Changes to a nanobody designed against arsenate reductase

Target, arsenate reductase from Gammaproteobacteria: MTLYGIANCDTIKKTRQWLNDQQVPYAFHDYKKQGIDAKLATQMLQALPLDELINKRGTTWRKLPAQVQTEFSADTALALMLAQPSVIRRPVLSDGQHWIVGHDEARLSAFIARKS

Starting nanobody, numbered sequentially along the chain: QVQLVESGGGLVQAGGSLRLSCAASGNIGRIVIMGWYRQTPGSQRELVATIPLGYPFLAGNTNYVDSVKGRFTISGDNAKNTVYLQMSSLKPEDTAVYYCNLWKSAGRGVNYDEYWGQGTQVTVSS

The two are predicted to dock like this:
Amino acid sequence: MTLYGIANCDTIKKTRQWLNDQQVPYAFHDYKKQGIDAKLATQMLQALPLDELINKRGTTWRKLPAQVQTEFSADTALALMLAQPSVIRRPVLSDGQHWIVGHDEARLSAFIARKS
Amino acid sequence: QVQLVESGGGLVQAGGSLRLSCAASGNIGRIVIMGWYRQTPGSQRELVATIPLGYPFLAGNTNYVDSVKGRFTISGDNAKNTVYLQMSSLKPEDTAVYYCNLWKSAGRGVNYDEYWGQGTQVTVSS
Repeated sequence: MTLYGIANCDTIKKTRQWLNDQQVPYAFHDYKKQGIDAKLATQMLQALPLDELINKRGTTWRKLPAQVQTEFSADTALALMLAQPSVIRRPVLSDGQHWIVGHDEARLSAFIARKS
Repeated sequence: QVQLVESGGGLVQAGGSLRLSCAASGNIGRIVIMGWYRQTPGSQRELVATIPLGYPFLAGNTNYVDSVKGRFTISGDNAKNTVYLQMSSLKPEDTAVYYCNLWKSAGRGVNYDEYWGQGTQVTVSS
């Protein structure tokens, strides 16, 4: 189980506490310490809906040049994620095969319950 | 196909500088991201820096891991399909094999092609 995000993010702190309370062991992948490479970004893009993975309601998205926003698509998402990892919605959680994004405790509970 | 040719590695003393180059040739495509990765024995390969060459609206949006920020600079020359890694203030912990990487769009959706260089050794002595 690997949790992906940024350590100083409030949502990440909430998810880490929730996983600890559920006694779920996990590794933390900090984008600021370990980065995100094209392999990791592609795995996320293949596993998760683009609309859930990219946070278009955040400050990072709003500060992007207008043409980047207008041209955004599945074809440009990888370049954007590598250039601006902060656009990736937090948290992302994976067991190596299955992926989930966003802190929703009902969805997270179902996600960890399917793993025996 | 894409071919990557790396150069610039070697032995340097702590505090020194090196400049790595990676020239890409072949069918590069329109949306291209190049980068540098490094690997030490017994460890996973880790990202060092990336630059979007074929995405001009993000051309200034280089990305670095925290451990190299302020010491390493990635840059690119779109006309030559070449990226550079200027490494300054080198430390013994920067010792690794450095790999050039290229991602290009393979068409629609999440389809991408990825290419790797052969690797170049950087050794930083104390």

Every structure and effect described here is a computational prediction rather than a measurement.

1. With R108->H in CDR3, the binder's predicted association with the target seems to hold. The arginine has no lasting partner, and the histidine only grazes target D75, so there appears to be little to gain or lose. The starting design remains the running best.

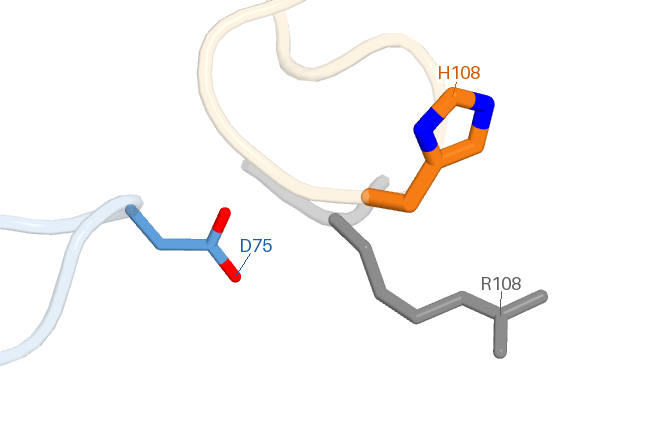
R108->H near target D75, with the old side chain in gray, the new one in orange and the target in blue. Here and below, any dashes link polar atoms that lie close in one sampled model; only those that persist from model to model count as bonds in the text.

2. What Y112->L in CDR3 produces is weaker predicted binding. The tyrosine rests against target L78, whereas the leucine variant cannot be placed reliably on the target. Leucine is hydrophobic too, so the missing ingredient may be the reach and flat face of a ring. Y112 stays.

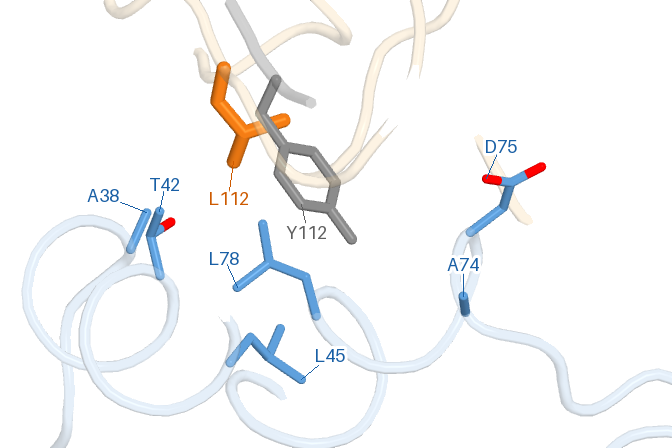
Y112->L with target T42, L45 and L78 among the surrounding residues.

3. The variant with I33->K in CDR1 and V110->L in CDR3 underperforms the running best in predicted binding. Binder I33 lies against target A79 and L82, and binder V110 against target L45 and Q46. After the changes, the binding geometry is uncertain. A charge on a nonpolar patch could be costly, as could extra bulk at position 110, but the effects cannot be separated. Both changes are dropped.

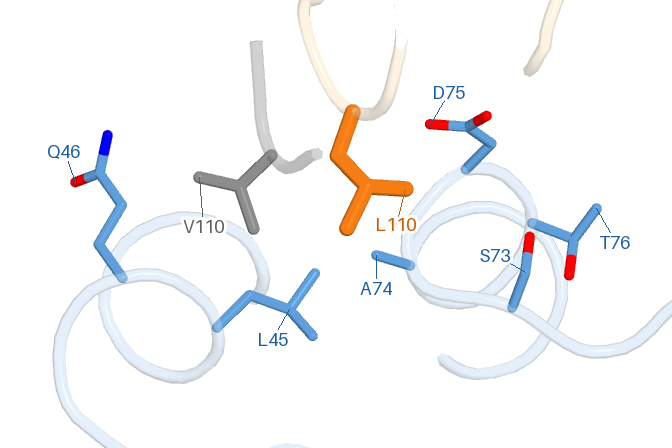
V110->L, with the variant laid onto the earlier design's pose, near target L45, Q46 and D75.

4. Against the running best, the I33->F variant loses on predicted affinity. Where isoleucine meets target A79 and L82, phenylalanine gives no dependable arrangement. Both side chains are nonpolar, which suggests that shape matters at this CDR1 position and that a rigid ring is too bulky. I33 stays.

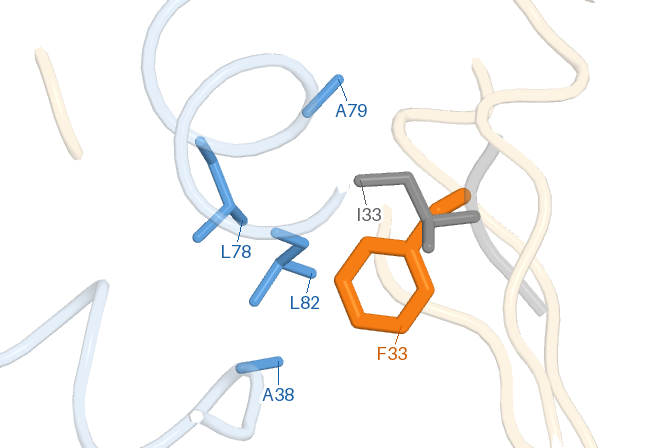
I33->F beside target A38, L78, A79 and L82.

5. What happens to predicted binding with G107->K and Y112->I, both in CDR3, is that it goes down. The glycine has no regular target contact, the tyrosine covers target L78, and the variant's placement is unclear. This fits the idea that an aliphatic side chain substitutes poorly for the ring, though replacing a flexible glycine could also disturb the loop. Neither change is kept.

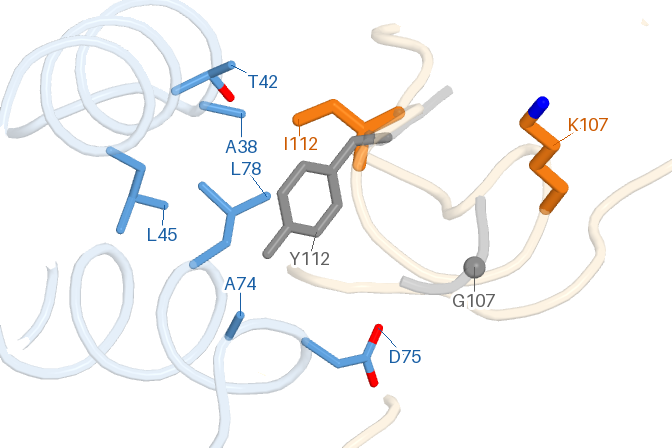
Y112->I and G107->K, with target residues including T42, D75 and L78.

6. With Y55->D in CDR2, the modelled association seems about unchanged. The tyrosine leans on target T76 and A79, while the aspartate finds no consistent partner. Binder F57 also comes away from target V68 and E71. The contacts do not explain why these losses cost so little, and the running best keeps Y55.

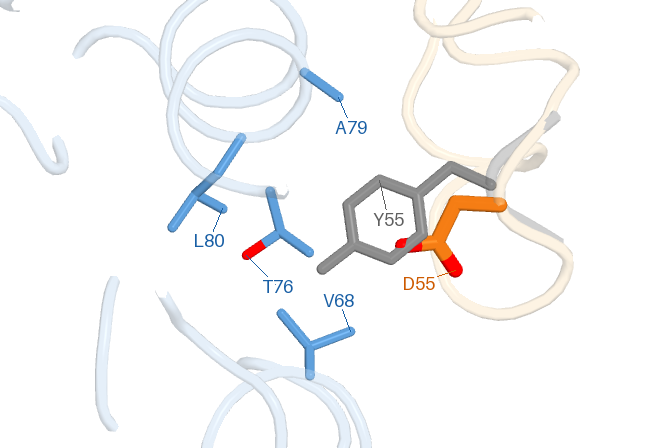
Y55->D near target V68, T76, A79 and L80.

7. What Y112->F produces is tighter predicted binding. Phenylalanine keeps the contact with target L78 and also reaches target T42, bridging two helices. Given the leucine result, the likely reading is that this site favors an aromatic ring, which sits better without the polar hydroxyl. This variant becomes the running best.

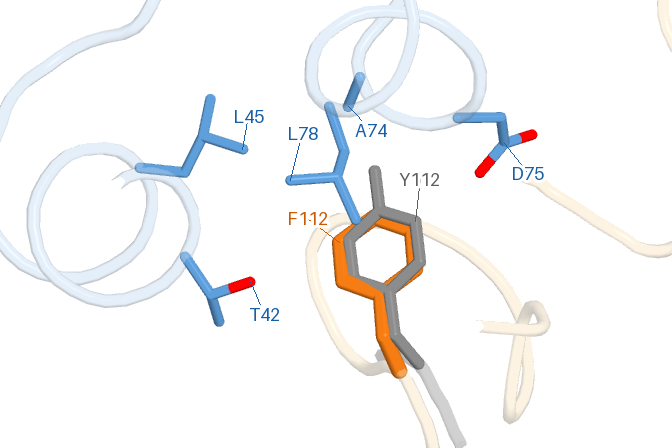
Y112->F with target T42, L45, A74, D75 and L78.

8. In predicted binding, the P52->K variant underperforms the running best by a wide margin. This CDR2 proline just brushes target A79 and A83, and with lysine the complex has no trustworthy geometry. Alanines offer nothing to compensate for a buried charge, so a long, charged side chain is probably a poor match. The change is dropped.

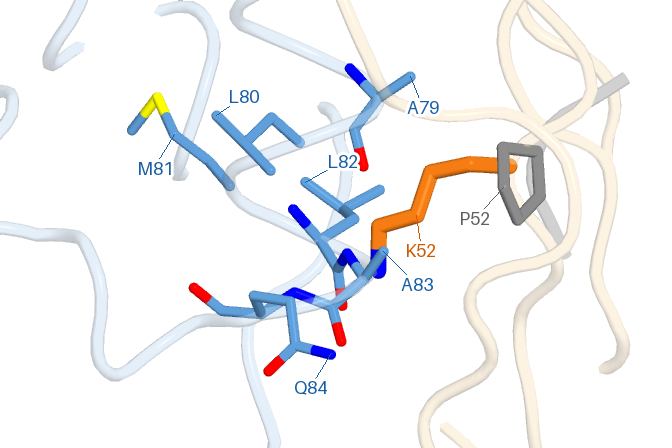
P52->K, with the variant laid onto the earlier design's pose, beside target A79 through Q84.

9. Against the running best, the N111->G variant loses on computed affinity. The CDR3 asparagine makes only glancing contact with target Q46, which glycine does not maintain, and neighboring binder V110 loses its hold on target L45. Glycine's backbone freedom may loosen the loop, so a residue with little contact of its own could still position its neighbor. N111 stays.

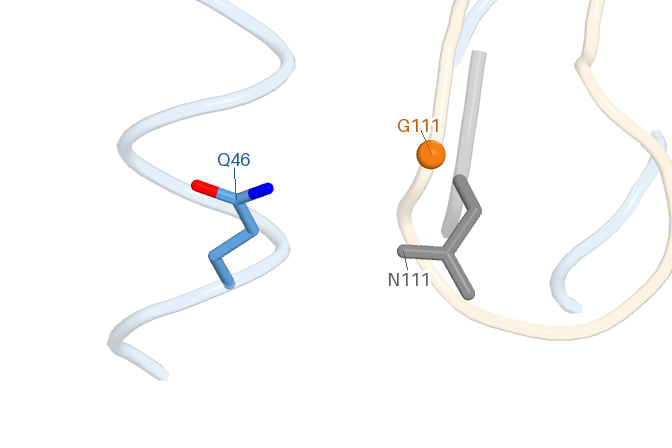
N111->G near target Q46.

10. With P52->F in CDR2 and W103->Y in CDR3, predicted binding goes down. The proline skims target A79 and A83, and the tryptophan lies across target A38 and K39. The variant's own contacts cannot be read with confidence. Phenylalanine might crowd the target helix, or tyrosine might cover less surface than tryptophan, and either could account for the result. Both are dropped.

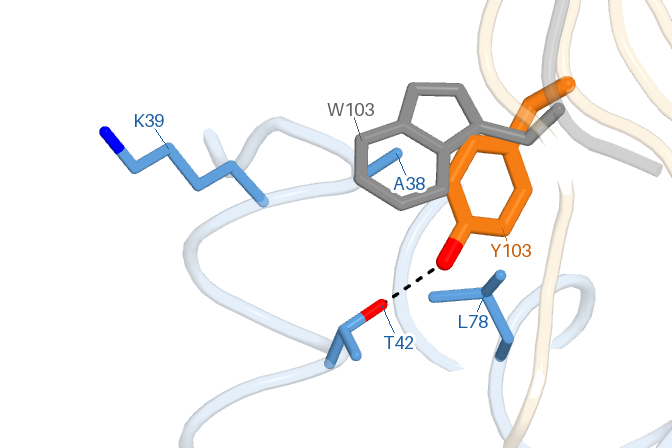
W103->Y with target A38, K39, T42 and L78.

11. With I33->F and W103->A, the predicted association seems to deteriorate sharply. In the running best, the isoleucine touches target L82 and the tryptophan covers target A38 and K39, while the variant has no well-defined placement. I33->F alone causes a smaller setback, which hints that losing the large indole ring adds to the damage, although that comparison uses an earlier design. Neither change is kept.

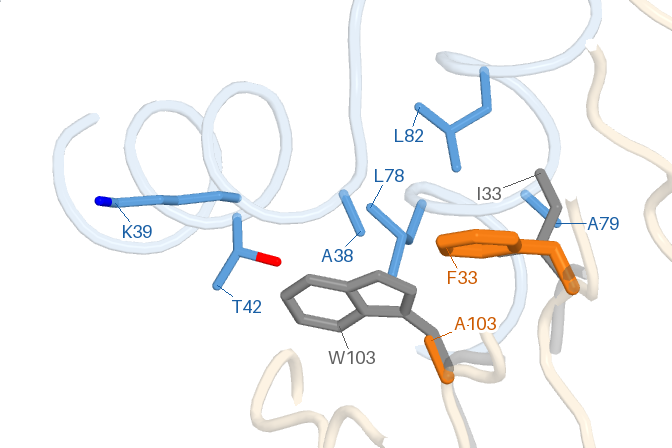
I33->F and W103->A, with target residues including A38, K39, A79 and L82.

12. What P52->V produces is much tighter predicted binding. Where proline hardly reaches the target helix, valine nestles against its A79, L82 and A83. A compact, branched, nonpolar side chain plausibly fills this space without the length or charge of lysine.

The interface also shifts elsewhere. Binder Y37 gains a hydrogen bond to target D37, binder L47 meets that same aspartate, and binder L58 reaches target L80. Meanwhile, binder F57 leaves target V68 and T76, and binder N63 leaves target A83. This variant, carrying V52 and F112, becomes the running best.

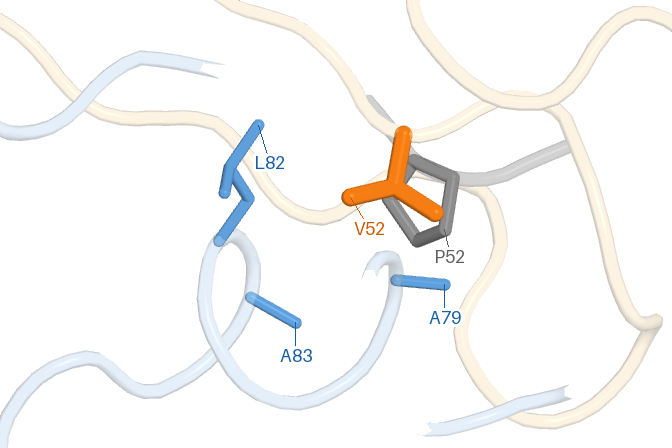
P52->V beside target A79, L82 and A83.

13. The Y55->H variant's modelled binding underperforms the running best. The tyrosine now forms a hydrogen bond to the backbone of target D75 as well as resting on target T76 and A79. Histidine retains only the T76 contact, and new contacts from binder I33 to target A38 and binder F57 to target V68 do not make up the difference. Since aspartate is tolerated in variant 6, tyrosine's reach may matter only once that hydrogen bond is available. Y55 stays.

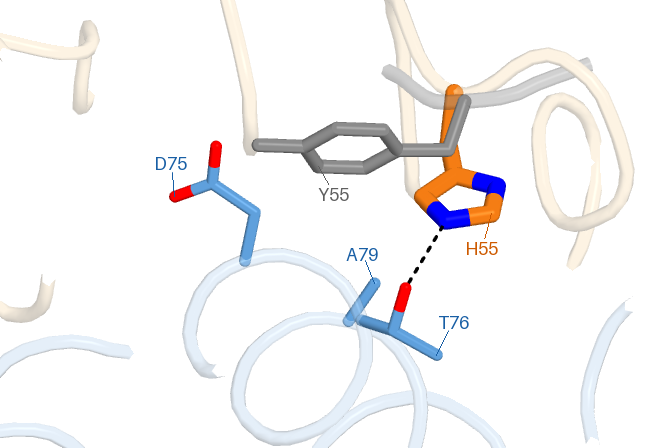
Y55->H with target D75, T76 and A79.

14. Against the running best, the R108->G variant roughly ties on predicted affinity. Both residues make only marginal contact with target D75. As with histidine, removing the arginine has little effect, which argues against a useful salt bridge despite the nearby opposite charge. The running best keeps R108.

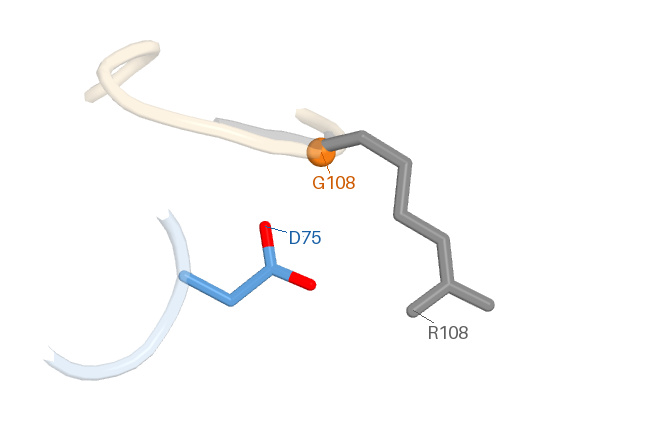
R108->G near target D75.

15. What happens to predicted binding with Y55->V is that it goes down. Valine still touches target A79 but gives up target T76 and the hydrogen bond to the target's D75 backbone. Binder F112 picks up a contact with target D75, while binder G109 loses its backbone hydrogen bond to that residue and binder W103 parts from target T42. Valine is short and has no hydroxyl, so this again suggests that the current interface benefits from the full tyrosine. The change is dropped.

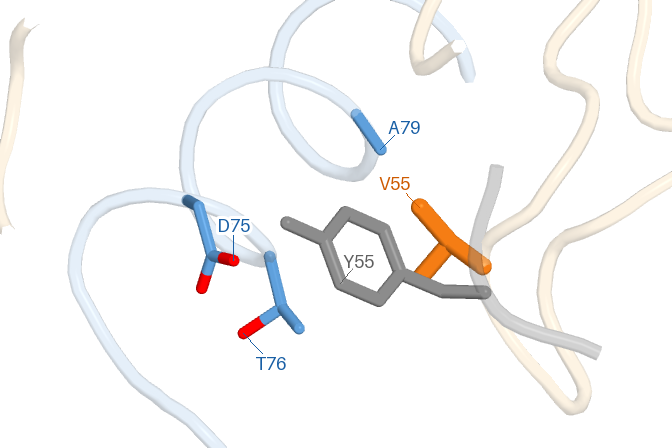
Y55->V with target D75, T76 and A79.

16. With G29->S in CDR1 and D113->E in CDR3, the predicted association seems to improve. Neither position has a persistent target contact before or after, and binder V110 loses a backbone hydrogen bond to target Q46, so the contacts do not explain the gain. An effect on loop shape is possible, but neither change can be credited alone. Both are carried forward.

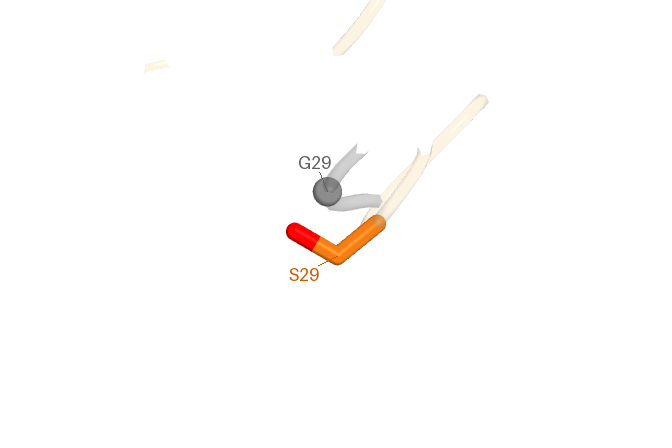
G29->S, with no target residue close enough to be drawn.

The overall best is variant 16, which carries G29->S, P52->V, Y112->F and D113->E and is predicted to bind far better than the starting design.

Its sequence: QVQLVESGGGLVQAGGSLRLSCAASGNISRIVIMGWYRQTPGSQRELVATIVLGYPFLAGNTNYVDSVKGRFTISGDNAKNTVYLQMSSLKPEDTAVYYCNLWKSAGRGVNFEEYWGQGTQVTVSS

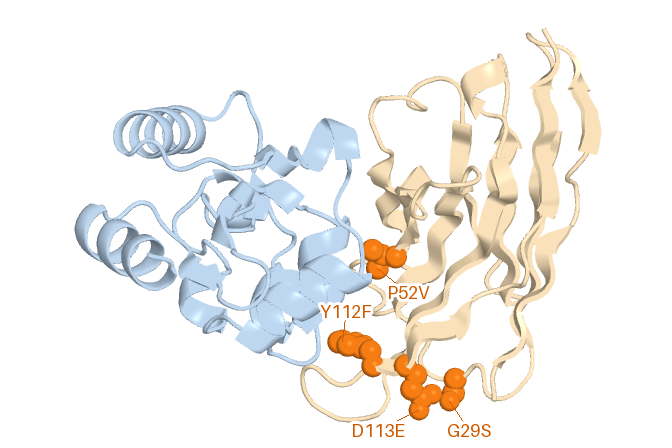
The whole final complex, with the target in pale blue, the binder in pale orange and the side chains that differ from the start as orange spheres.

The predictions favor a binder that fits nonpolar side chains closely against the target's helical surface at L78, A79, L82 and A83. On the binder, that means a compact valine at 52, isoleucine at 33, and an aromatic ring at 112, preferably phenylalanine. With these in place, tyrosine is favored at binder position 55, where it combines packing with a hydrogen bond to the target's D75 backbone.

On the neighboring target helix, the broad ring of binder W103 covers target A38, K39 and T42, and binder V110 meets target L45. Both look worth keeping, although neither is changed alone. The framework also takes part, with hydrogen bonds from binder Y37 to target D37, from binder N63 to the backbone of target L82, and between the backbones of binder D66 and target K32. No variant tests their importance.

Binder position 108 tolerates both replacements tried, and S29 with E113 is favored as a pair for reasons that remain unclear. The predictions argue against a long, charged side chain at binder position 52, a bulky ring at 33, an aliphatic replacement at 112, glycine at 111, and shortening Y55 once its hydrogen bond has formed.